Interviewer: The target is ATP synthase F1 subunit epsilon from unclassified Candidatus Pelagibacterales: MSDLFNFSVVTPEQTYLDGEASMVVVPGIEGDIGFLANHANIITSLRPGTIVVTSDKDTNSFNVEKGFVKFSENKLLVVAEGIVSE

The starting antibody Fv, numbered sequentially along its heavy (HC) and light (LC) chains, is: VH: QVQLVQSGGGVVQPRRSLRLSCAASGFTFSSKDMHWVRQAPGKGLEWVAVILNDGSASYYADSVKGRFTVSRDNSKNTLYLQMNSLRAEDTSVYYCAREGPLDPKVKGYTLVLDTWGQGTLVTVSS VL: QPVLTQPPSASGSPGQRVTISCSGSSSNIGAFLVNWYQQLPGTAPKLLIYSNNKRPSGVPDRFSGSKSGTSASLAISGLQSEDEAVYYCAALDASLITEEVFGGGTKLTVL

Predicted complex (target, then binder):
């Protein structure tokens, strides 16, 4: 069983998604970043691409046009624009 | 006990430089992102900058971008703010602040500044 | 103008209950948890309420916070003279990413 961490996905207009995950993969400007519980602190920009959220055995994904992520204090924040569900 | 003790303020002329220090104790300094917040006389609080716990990245408010540099020395448990090209509008009390833990049982996201230094006055005056 | 709007002042008599409002938008209070800071005269701000309604250790339970929609509220019951301070609400804003935005502050006077 994987350790969980909280995450939030927000846009300038609303909270898009809020929950727990065992893994979140984001399209960072310098390459894909996989977040697990207790990941090192990071703030970085997103390129257009797919965010993949794994919670227990379920996997969800959605596309973003741009944004940024912050991991700190065992929580992930994704701020995104141009979100399109898959 | 968690403490942030500040030093380095003073009166300076415009376009000069000043460096502020913030000495940390009572916690693992290298595990925490650190912030600067300022308050102009008689005014409210304005966020200035953040530096990640390992010093790998820093970010700034637009009003100070390109003029201020936040840095840290984790071997000395000390946070710094280098202020260059100072302007009259930079006159403020400058606070260092620690980004605090988040409750894993609470949904949603925030940034918590759970410990503040005592503040250091910087006056930029001709 | 501050991104978050607070009344500039509030007052109450000892023992009464006072509320301080904080009005924002969908990009800040609507999207993120709200914190409150207390600044006693001549001192640094101190964390008073975090994550909408949580109290740090050492903050009396007569301080409480709430959030509804794009607004937040700080309530102080059993008002005491030492509660005379400036109170700031704070939240992240999705358009400002790395910075916490503060309300303009509410100066509370205990009569």
């Amino acid at each position: 069983m994987s350790d969980l961490f909280n995450f939030s996905v927000v846009t300038p207009e609303q909270t898009y998604l809020d929950g727990e995950a065992s893994m979140v993969v984001v399209p960072g400007i310098e390459g894909d970043i996989g977040f697990l519980a207790n990941h090192a602190n990071i703030i970085t920009s997103l390129r257009p691409g797919t965010i993949v959220v794994t919670s227990d055995k379920d996997t969800n994904s959605f596309n973003v046009e741009k944004g940024f992520v912050k991991f700190s204090e065992n929580k992930l924040l994704v701020v995104a624009e141009g979100i399109v569900s898959e | 006990q968690v403490q942030l003790v500040q030093s380095g303020g003073g009166v300076v002329q415009p376009r000069r430089s000043l460096r502020l220090s913030c000495a940390a104790s009572g916690f693992t300094f290298s595990s925490k992102d650190m912030h600067w917040v300022r308050q102009a006389p008689g005014k409210g609080l304005e966020w200035v900058a953040v530096i990640l716990n390992d010093g790998s990245a820093s970010y700034y408010a637009d009003s100070v971008k390109g003029r201020f540099t936040v840095s840290r020395d984790n071997s000395k448990n000390t946070l710094y703010l280098q202020m260059n090209s100072l302007r009259a509008e930079d006159t403020s009390v400058y606070y260092c602040a620690r980004e605090g833990p988040l409750d894993p049982k609470v949904k949603g996201y925030t940034l918590v500044l759970d410990t503040w230094g005592q503040g250091t006055l910087v006056t930029v005056s001709s | 103008q501050p991104v978050l709007t607070q009344p500039p002042s509030a007052s109450g008599s000892p023992g009464q209950r006072v509320t301080i409002s904080c009005s924002g938008s969908s990009s800040n209070i609507g999207a993120f948890l709200v914190n409150w800071y207390q600044q006693l005269p001549g001192t640094a701000p101190k964390l008073l309420i975090y994550s909408n309604n949580k109290r740090p250790s050492g903050v009396p339970d007569r301080f409480s916070g709430s959030k509804s929609g794009t607004s937040a509220s700080l309530a102080i019951s059993g008002l005491q003279s030492e509660d005379e301070a400036v109170y700031y609400c704070a939240a992240l804003d999705a358009s400002l990413i790395t910075e916490e935005v503060f309300g303009g502050g509410t100066k509370l006077t205990v009569l």

Designer: Every structure and effect on binding here is computed, not measured.

Interviewer: The first step pairs HC p.Asp103Tyr with LC p.Ala31Gln. The old backbones hydrogen-bond to target Lys75 and Thr15, respectively. What happens?

Designer: Predicted affinity decreases sharply. LC Gln31 bonds to the backbone of target Thr11, Pro12 and Thr15, and HC Tyr103 keeps its bond, but HC Gly108 loses target Asp18. Extra hydrogen bonds evidently don't guarantee a gain.

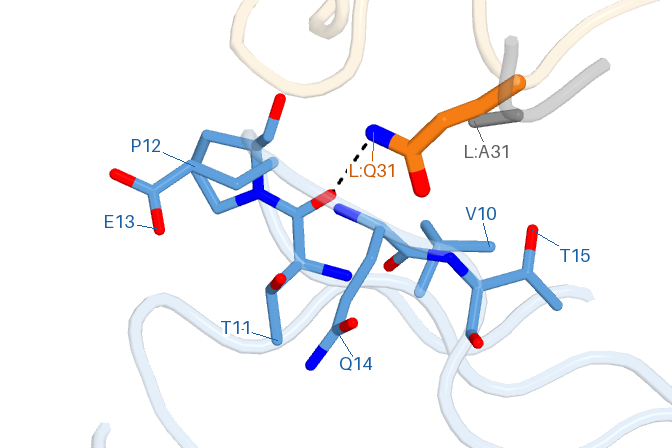
LC p.Ala31Gln beside target Val10 through Thr15, with the old side chain gray, the new one orange and the target's residues blue. These views use one predicted model apiece and draw its polar contacts as dashes; a bond that most other predictions lack is treated as absent in the text.

Interviewer: What about HC p.Lys107Asn with HC p.Tyr109Val? The lysine grazes target Asp18, and the tyrosine lies against target Lys75, Leu76 and Leu77.

Designer: The variant is far inferior by the score, with no reliable placement on the target. Valine may be too short to cover the tyrosine's patch.

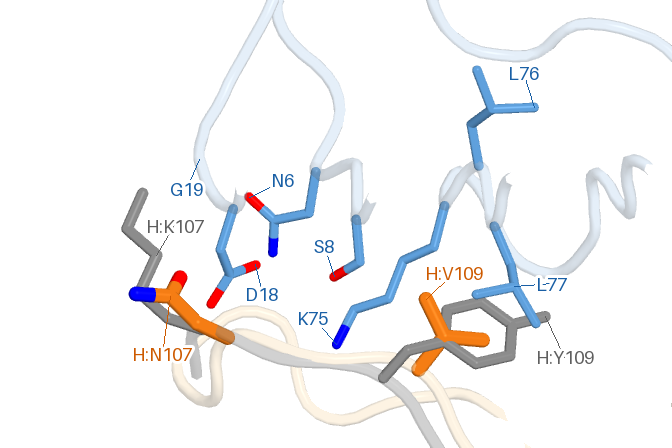
HC p.Tyr109Val and p.Lys107Asn near target Asp18, Lys75, Leu76 and Leu77.

Interviewer: Next come LC p.Ser95Phe and LC p.Ile97Phe. The serine has no stable contact, while the isoleucine meets target Phe68.

Designer: This pair comes out ahead in the prediction and becomes the parent, the design later swaps build on. LC Phe95 rests on target Pro12, and LC Phe97 spans target Ile43 and Phe68. The rings probably bury more nonpolar surface.

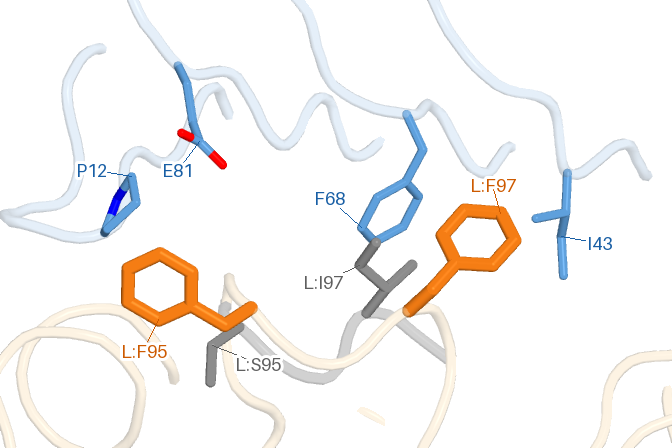
LC p.Ile97Phe and p.Ser95Phe with target Pro12, Ile43, Phe68 and Glu81.

Interviewer: And HC p.Val106Thr with HC p.Gly108Ile? Both old backbones bond to target Lys75, the glycine's also to target Asp18.

Designer: They are predicted to destabilize the complex greatly. HC Thr106 adds a bond to Lys75 and HC Ile108 touches target Ser8, but backbone bonds to target Asn6 and Thr15 disappear. The binder seems to shift, and neither swap can be blamed alone.

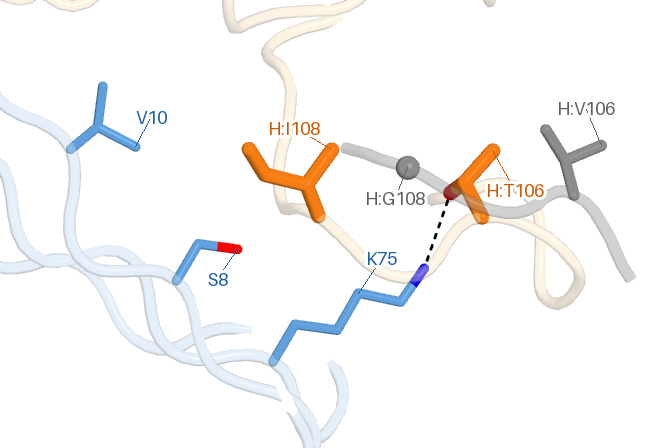
HC p.Gly108Ile and p.Val106Thr near target Ser8, Val10 and Lys75.

Interviewer: Take HC p.Lys107Tyr with the reversion LC p.Phe97Ile. The lysine skims target Asp18; the phenylalanine covers target Ile43 and Phe68.

Designer: That comes out behind in the prediction. HC Tyr107 lies over target Asn6, Asp18 and Gly19, while LC Ile97 trades Ile43 for target Val79. HC Gly108 loses its backbone bonds, which may offset the new packing.

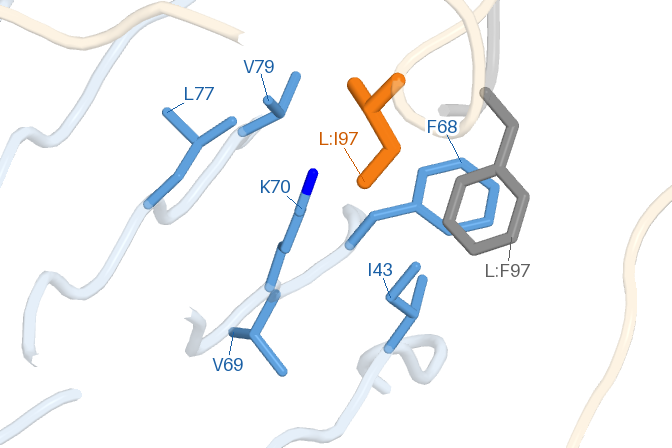
LC p.Phe97Ile among target Ile43, Phe68, Leu77 and Val79.

Interviewer: How do HC p.Pro101Ser and HC p.Pro104Glu fare? The first proline brushes target Glu73, and the second's backbone bonds to target Asn6.

Designer: Predicted affinity decreases steeply. Those contacts survive, although HC Gly108 lets go of target Lys75. Prolines restrict backbone motion, so replacing both may loosen this loop, CDR-H3.

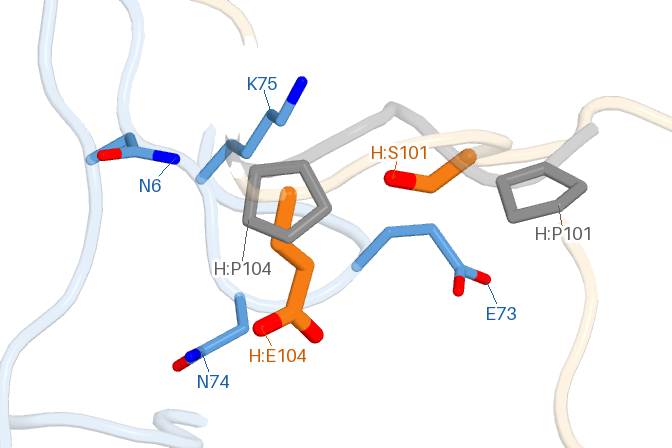
HC p.Pro104Glu and p.Pro101Ser near target Asn6, Glu73 and Lys75.

Interviewer: Now HC p.Asp103Tyr joins HC p.Leu111Asp. In the parent, the old residues only graze target Lys75 and Lys70, respectively.

Designer: The result is far inferior by the score and has no dependable binding pose. Such faint contacts don't explain it; these residues may support the loop's shape.

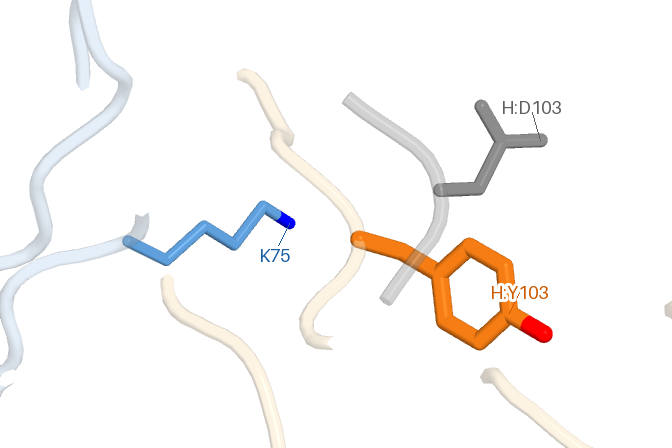
HC p.Asp103Tyr near target Lys75, with the variant overlaid on the parent's pose.

Interviewer: What of HC p.Tyr59Arg with HC p.Gly108Leu? The tyrosine presses against target Ile43 and bonds to its backbone; the glycine bonds to target Asp18 and Lys75.

Designer: It falls far behind in the prediction, with no convincing complex. Losing a ring that supplies both packing and a hydrogen bond is a plausible cause, though the leucine may contribute.

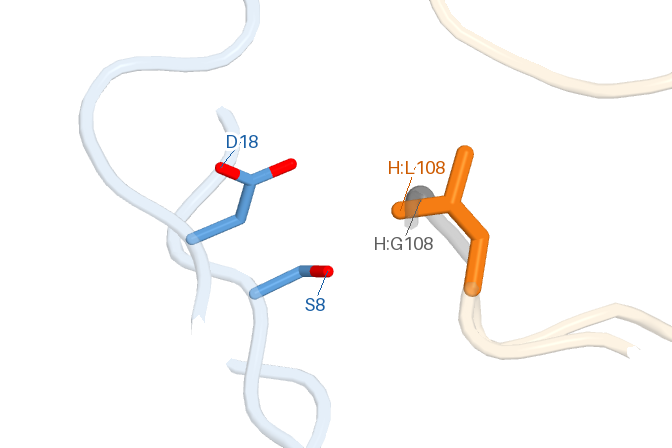
HC p.Gly108Leu beside target Ser8 and Asp18.

Interviewer: This step combines HC p.Asp33Ile, HC p.Lys107Gly, LC p.Ala94Ser and LC p.Thr98Gly. In order, the old residues bond to target Asn41, skim Asp18, and touch Pro12 and Ile43.

Designer: The set is predicted to destabilize the complex severely, leaving its arrangement uncertain. Removing a hydrogen-bonding group and nonpolar packing together may be too much.

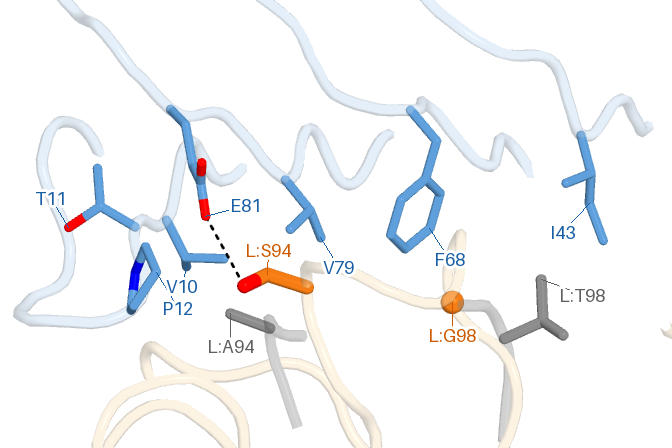
LC p.Ala94Ser and p.Thr98Gly near target Pro12, Ile43, Phe68 and Val79.

Interviewer: Suppose HC p.Lys107Tyr and LC p.Phe97Ile return, with LC p.Ala31Val and LC p.Ala94Val. The first two start from the same contacts as before; the alanines bond to target Thr15 and touch target Pro12, respectively.

Designer: Predicted affinity increases, and this is the new parent. LC Val31 meets target Val10 and Gln14, and LC Val94 meets Pro12 and Val79. HC Tyr107 covers target Asn6 and Asp18, while LC Ile97 keeps Phe68. Since the other two swaps lost ground alone, the valines jointly make the difference, probably by filling small gaps.

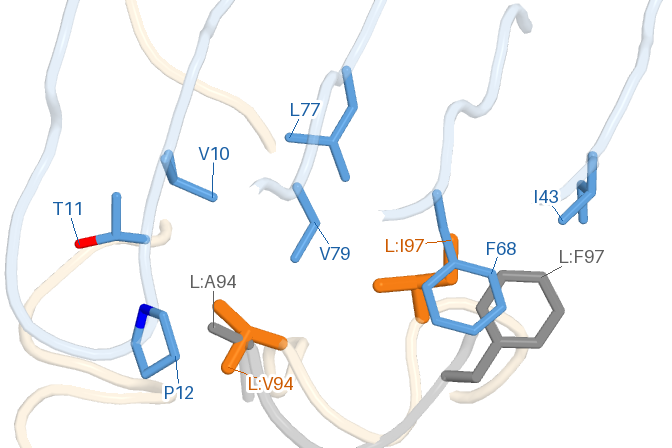
LC p.Phe97Ile and p.Ala94Val with target Pro12, Ile43, Phe68 and Val79.

Interviewer: Then HC p.Ser58Lys and HC p.Tyr109Phe? The serine has no lasting contact, and the tyrosine sits against target Lys70, Lys75, Leu76 and Leu77.

Designer: Predicted affinity is essentially unchanged, so the parent stays. HC Lys58 finds no steady partner, and HC Phe109 keeps the same neighbours. In this parent, the ring seems to matter more than its hydroxyl.

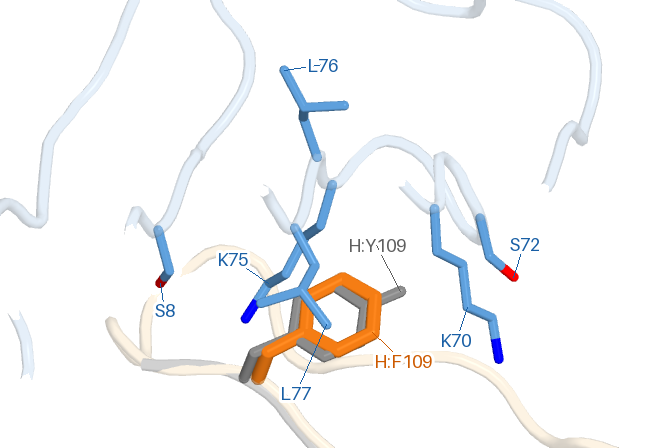
HC p.Tyr109Phe beside target Lys70, Lys75, Leu76 and Leu77.

Interviewer: Consider HC p.Tyr59Ser, HC p.Glu99Arg, LC p.Ser27Tyr and LC p.Val31Ile. In order, the old residues hold target Ile43, form a salt bridge with Lys70, bond to Pro12's backbone, and touch Val10 and Gln14.

Designer: The combination is far inferior by the score, and no trustworthy pose emerges. Arginine would put a positive charge beside target Lys70, a likely penalty, though the swaps can't be separated.

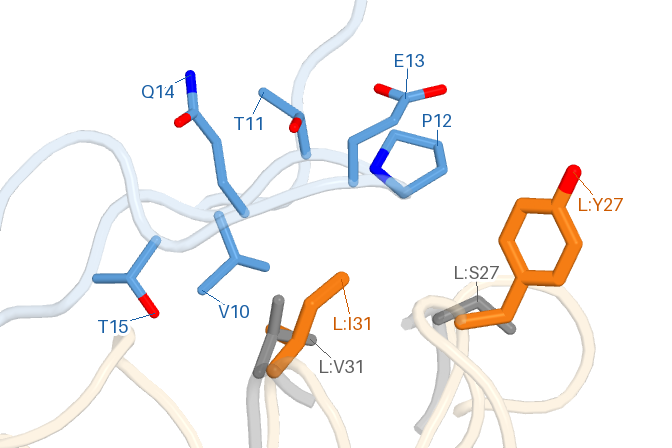
LC p.Val31Ile and p.Ser27Tyr along target Val10 through Thr15, with the variant overlaid on the parent's pose.

Interviewer: What about HC p.Val106Ser, HC p.Tyr109Phe, LC p.Val31Asn and LC p.Phe95Ser? The old residues respectively bond to target Lys75, cover the patch around Leu77, touch Val10 and Gln14, and rest on Pro12.

Designer: They come out behind in the prediction. LC Asn31 adds bonds to target Thr11 and Thr15, but HC Ser106 loses its bond, HC Phe109 leaves target Lys70, and LC Ser95 has no stable contact. The polar gains apparently don't repay those losses.

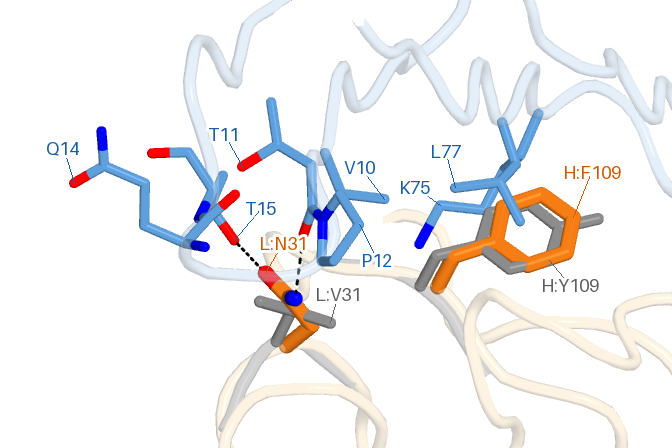
HC p.Tyr109Phe and LC p.Val31Asn with target Val10, Gln14, Thr15, Lys75 and Leu77.

Interviewer: Here are HC p.Leu52Ile, p.Asn53Val, p.Tyr59Asp and p.Gly100Ile. The leucine and tyrosine contact target Ile43, the asparagine meets target Asn41, and the glycine brushes target Glu73.

Designer: Predicted affinity decreases heavily. HC Ile52 keeps Ile43, but HC Val53 only skims Asn41, and HC Asp59 and Ile100 have no steady partners. The hold on this edge of the site probably weakens.

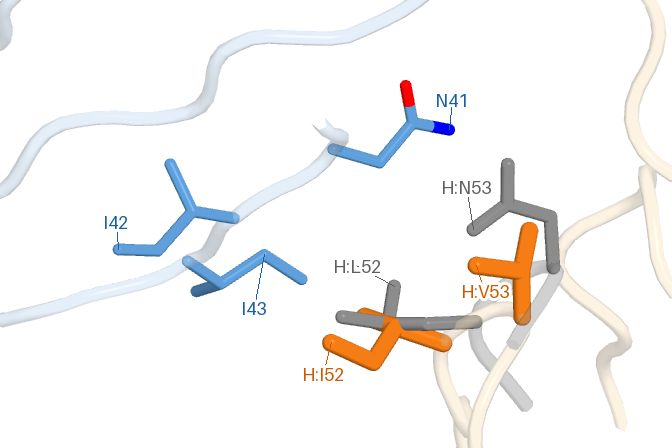
HC p.Leu52Ile and p.Asn53Val next to target Asn41, Ile42 and Ile43.

Interviewer: And HC p.Asp33Thr with HC p.Leu111Met? The aspartate bonds to target Asn41, while the leucine grazes target Lys70.

Designer: They are predicted to destabilize the complex. Both contacts persist, and HC Glu99 even gains a bond to target Ser72, so the contacts don't account for the decline.

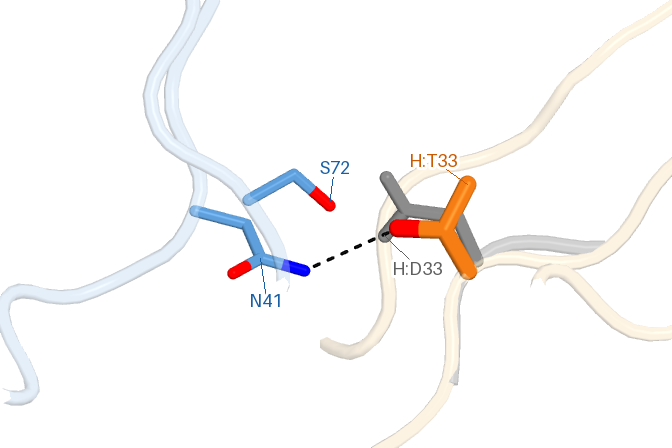
HC p.Asp33Thr near target Asn41 and Ser72.

Interviewer: How about HC p.Leu102Gln with HC p.Gly108Ile? The leucine lies against target Glu73 and Lys75; the glycine now only brushes target Ser8, Asp18 and Lys75.

Designer: This pair is superior by the score and becomes the parent. HC Gln102 keeps the packing and adds a backbone bond to Glu73. HC Ile108 rests on Ser8, its backbone bonding to Ser8 and Lys75, and HC Tyr109 gains a bond to target Lys70. The loop seems to reseat. The same isoleucine appeared in the unfavorable fourth step, so its value may depend on its surroundings.

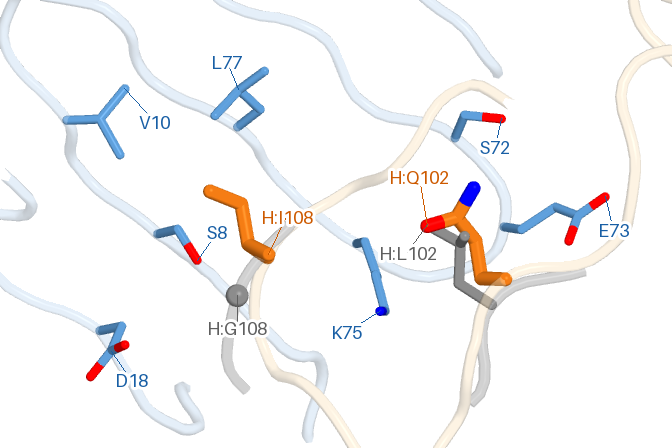
HC p.Leu102Gln and p.Gly108Ile with target Ser8, Glu73, Lys75 and Leu77.

Interviewer: Take HC p.Tyr109Glu with LC p.Thr98Arg. The tyrosine bonds to target Lys70 and also contacts Ser72 and Leu77; the threonine touches target Ile43.

Designer: Predicted affinity decreases drastically, and the binder has no reliable position. Both swaps put charges against partly nonpolar surfaces, which probably outweighs any attraction to Lys70.

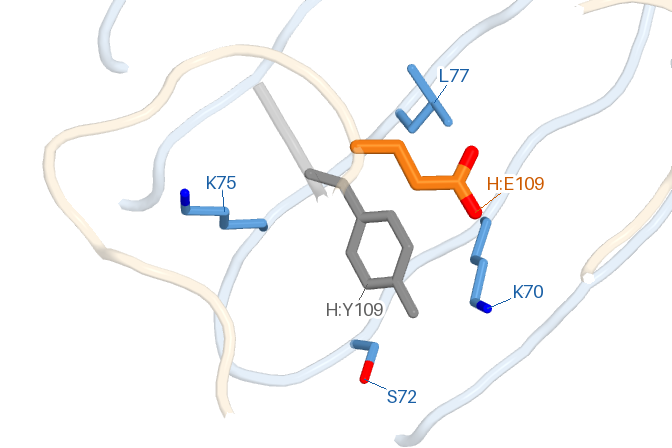
HC p.Tyr109Glu near target Lys70, Ser72, Lys75 and Leu77, with the variant overlaid on the parent's pose.

Interviewer: Which design is best overall?

Designer: The one from step sixteen, which is far ahead of the start in the prediction and has a confidently modelled interface. It carries HC p.Leu102Gln, p.Lys107Tyr and p.Gly108Ile, plus LC p.Ala31Val, p.Ala94Val and p.Ser95Phe: VH: QVQLVQSGGGVVQPRRSLRLSCAASGFTFSSKDMHWVRQAPGKGLEWVAVILNDGSASYYADSVKGRFTVSRDNSKNTLYLQMNSLRAEDTSVYYCAREGPQDPKVYIYTLVLDTWGQGTLVTVSS VL: QPVLTQPPSASGSPGQRVTISCSGSSSNIGVFLVNWYQQLPGTAPKLLIYSNNKRPSGVPDRFSGSKSGTSASLAISGLQSEDEAVYYCAALDVFLITEEVFGGGTKLTVL

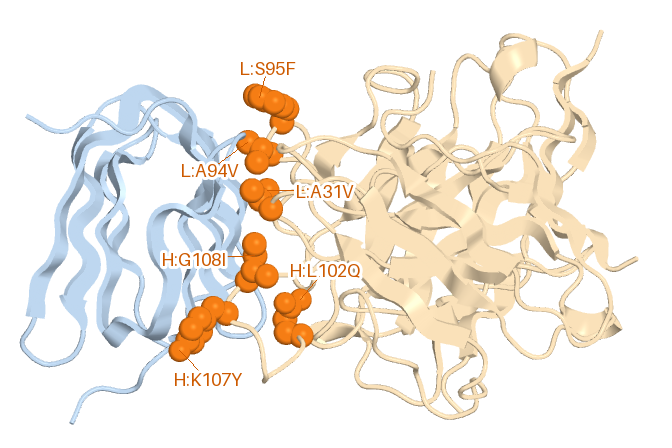
The final complex, with the target pale blue, the binder pale orange and side chains differing from the start as orange spheres.

Interviewer: So what does this target want from a binder?

Designer: The predictions favor nonpolar cover over target Val10, Pro12, Phe68, Leu77 and Val79, supplied by phenylalanines at LC 32 and 95, valine at LC 94 and isoleucine at LC 97, with LC Val31 beside target Gln14. They favor rings at HC 59 against target Ile43 and HC 109 against Lys70 and Leu77.

The best model also has HC Glu99 paired with target Lys70, HC Lys32 with Glu73, and HC Asp33 with Asn41. HC Gln102, Tyr107 and Ile108 help seat CDR-H3, whose backbone bonds to target Ser8, Glu73 and Lys75.

Most cautions come from combined swaps, but the predictions argue against small or charged replacements at HC 59 and 109, reversing the charge at HC 99, removing the CDR-H3 prolines, putting tyrosine at HC 103, and giving up nonpolar packing for extra hydrogen bonds.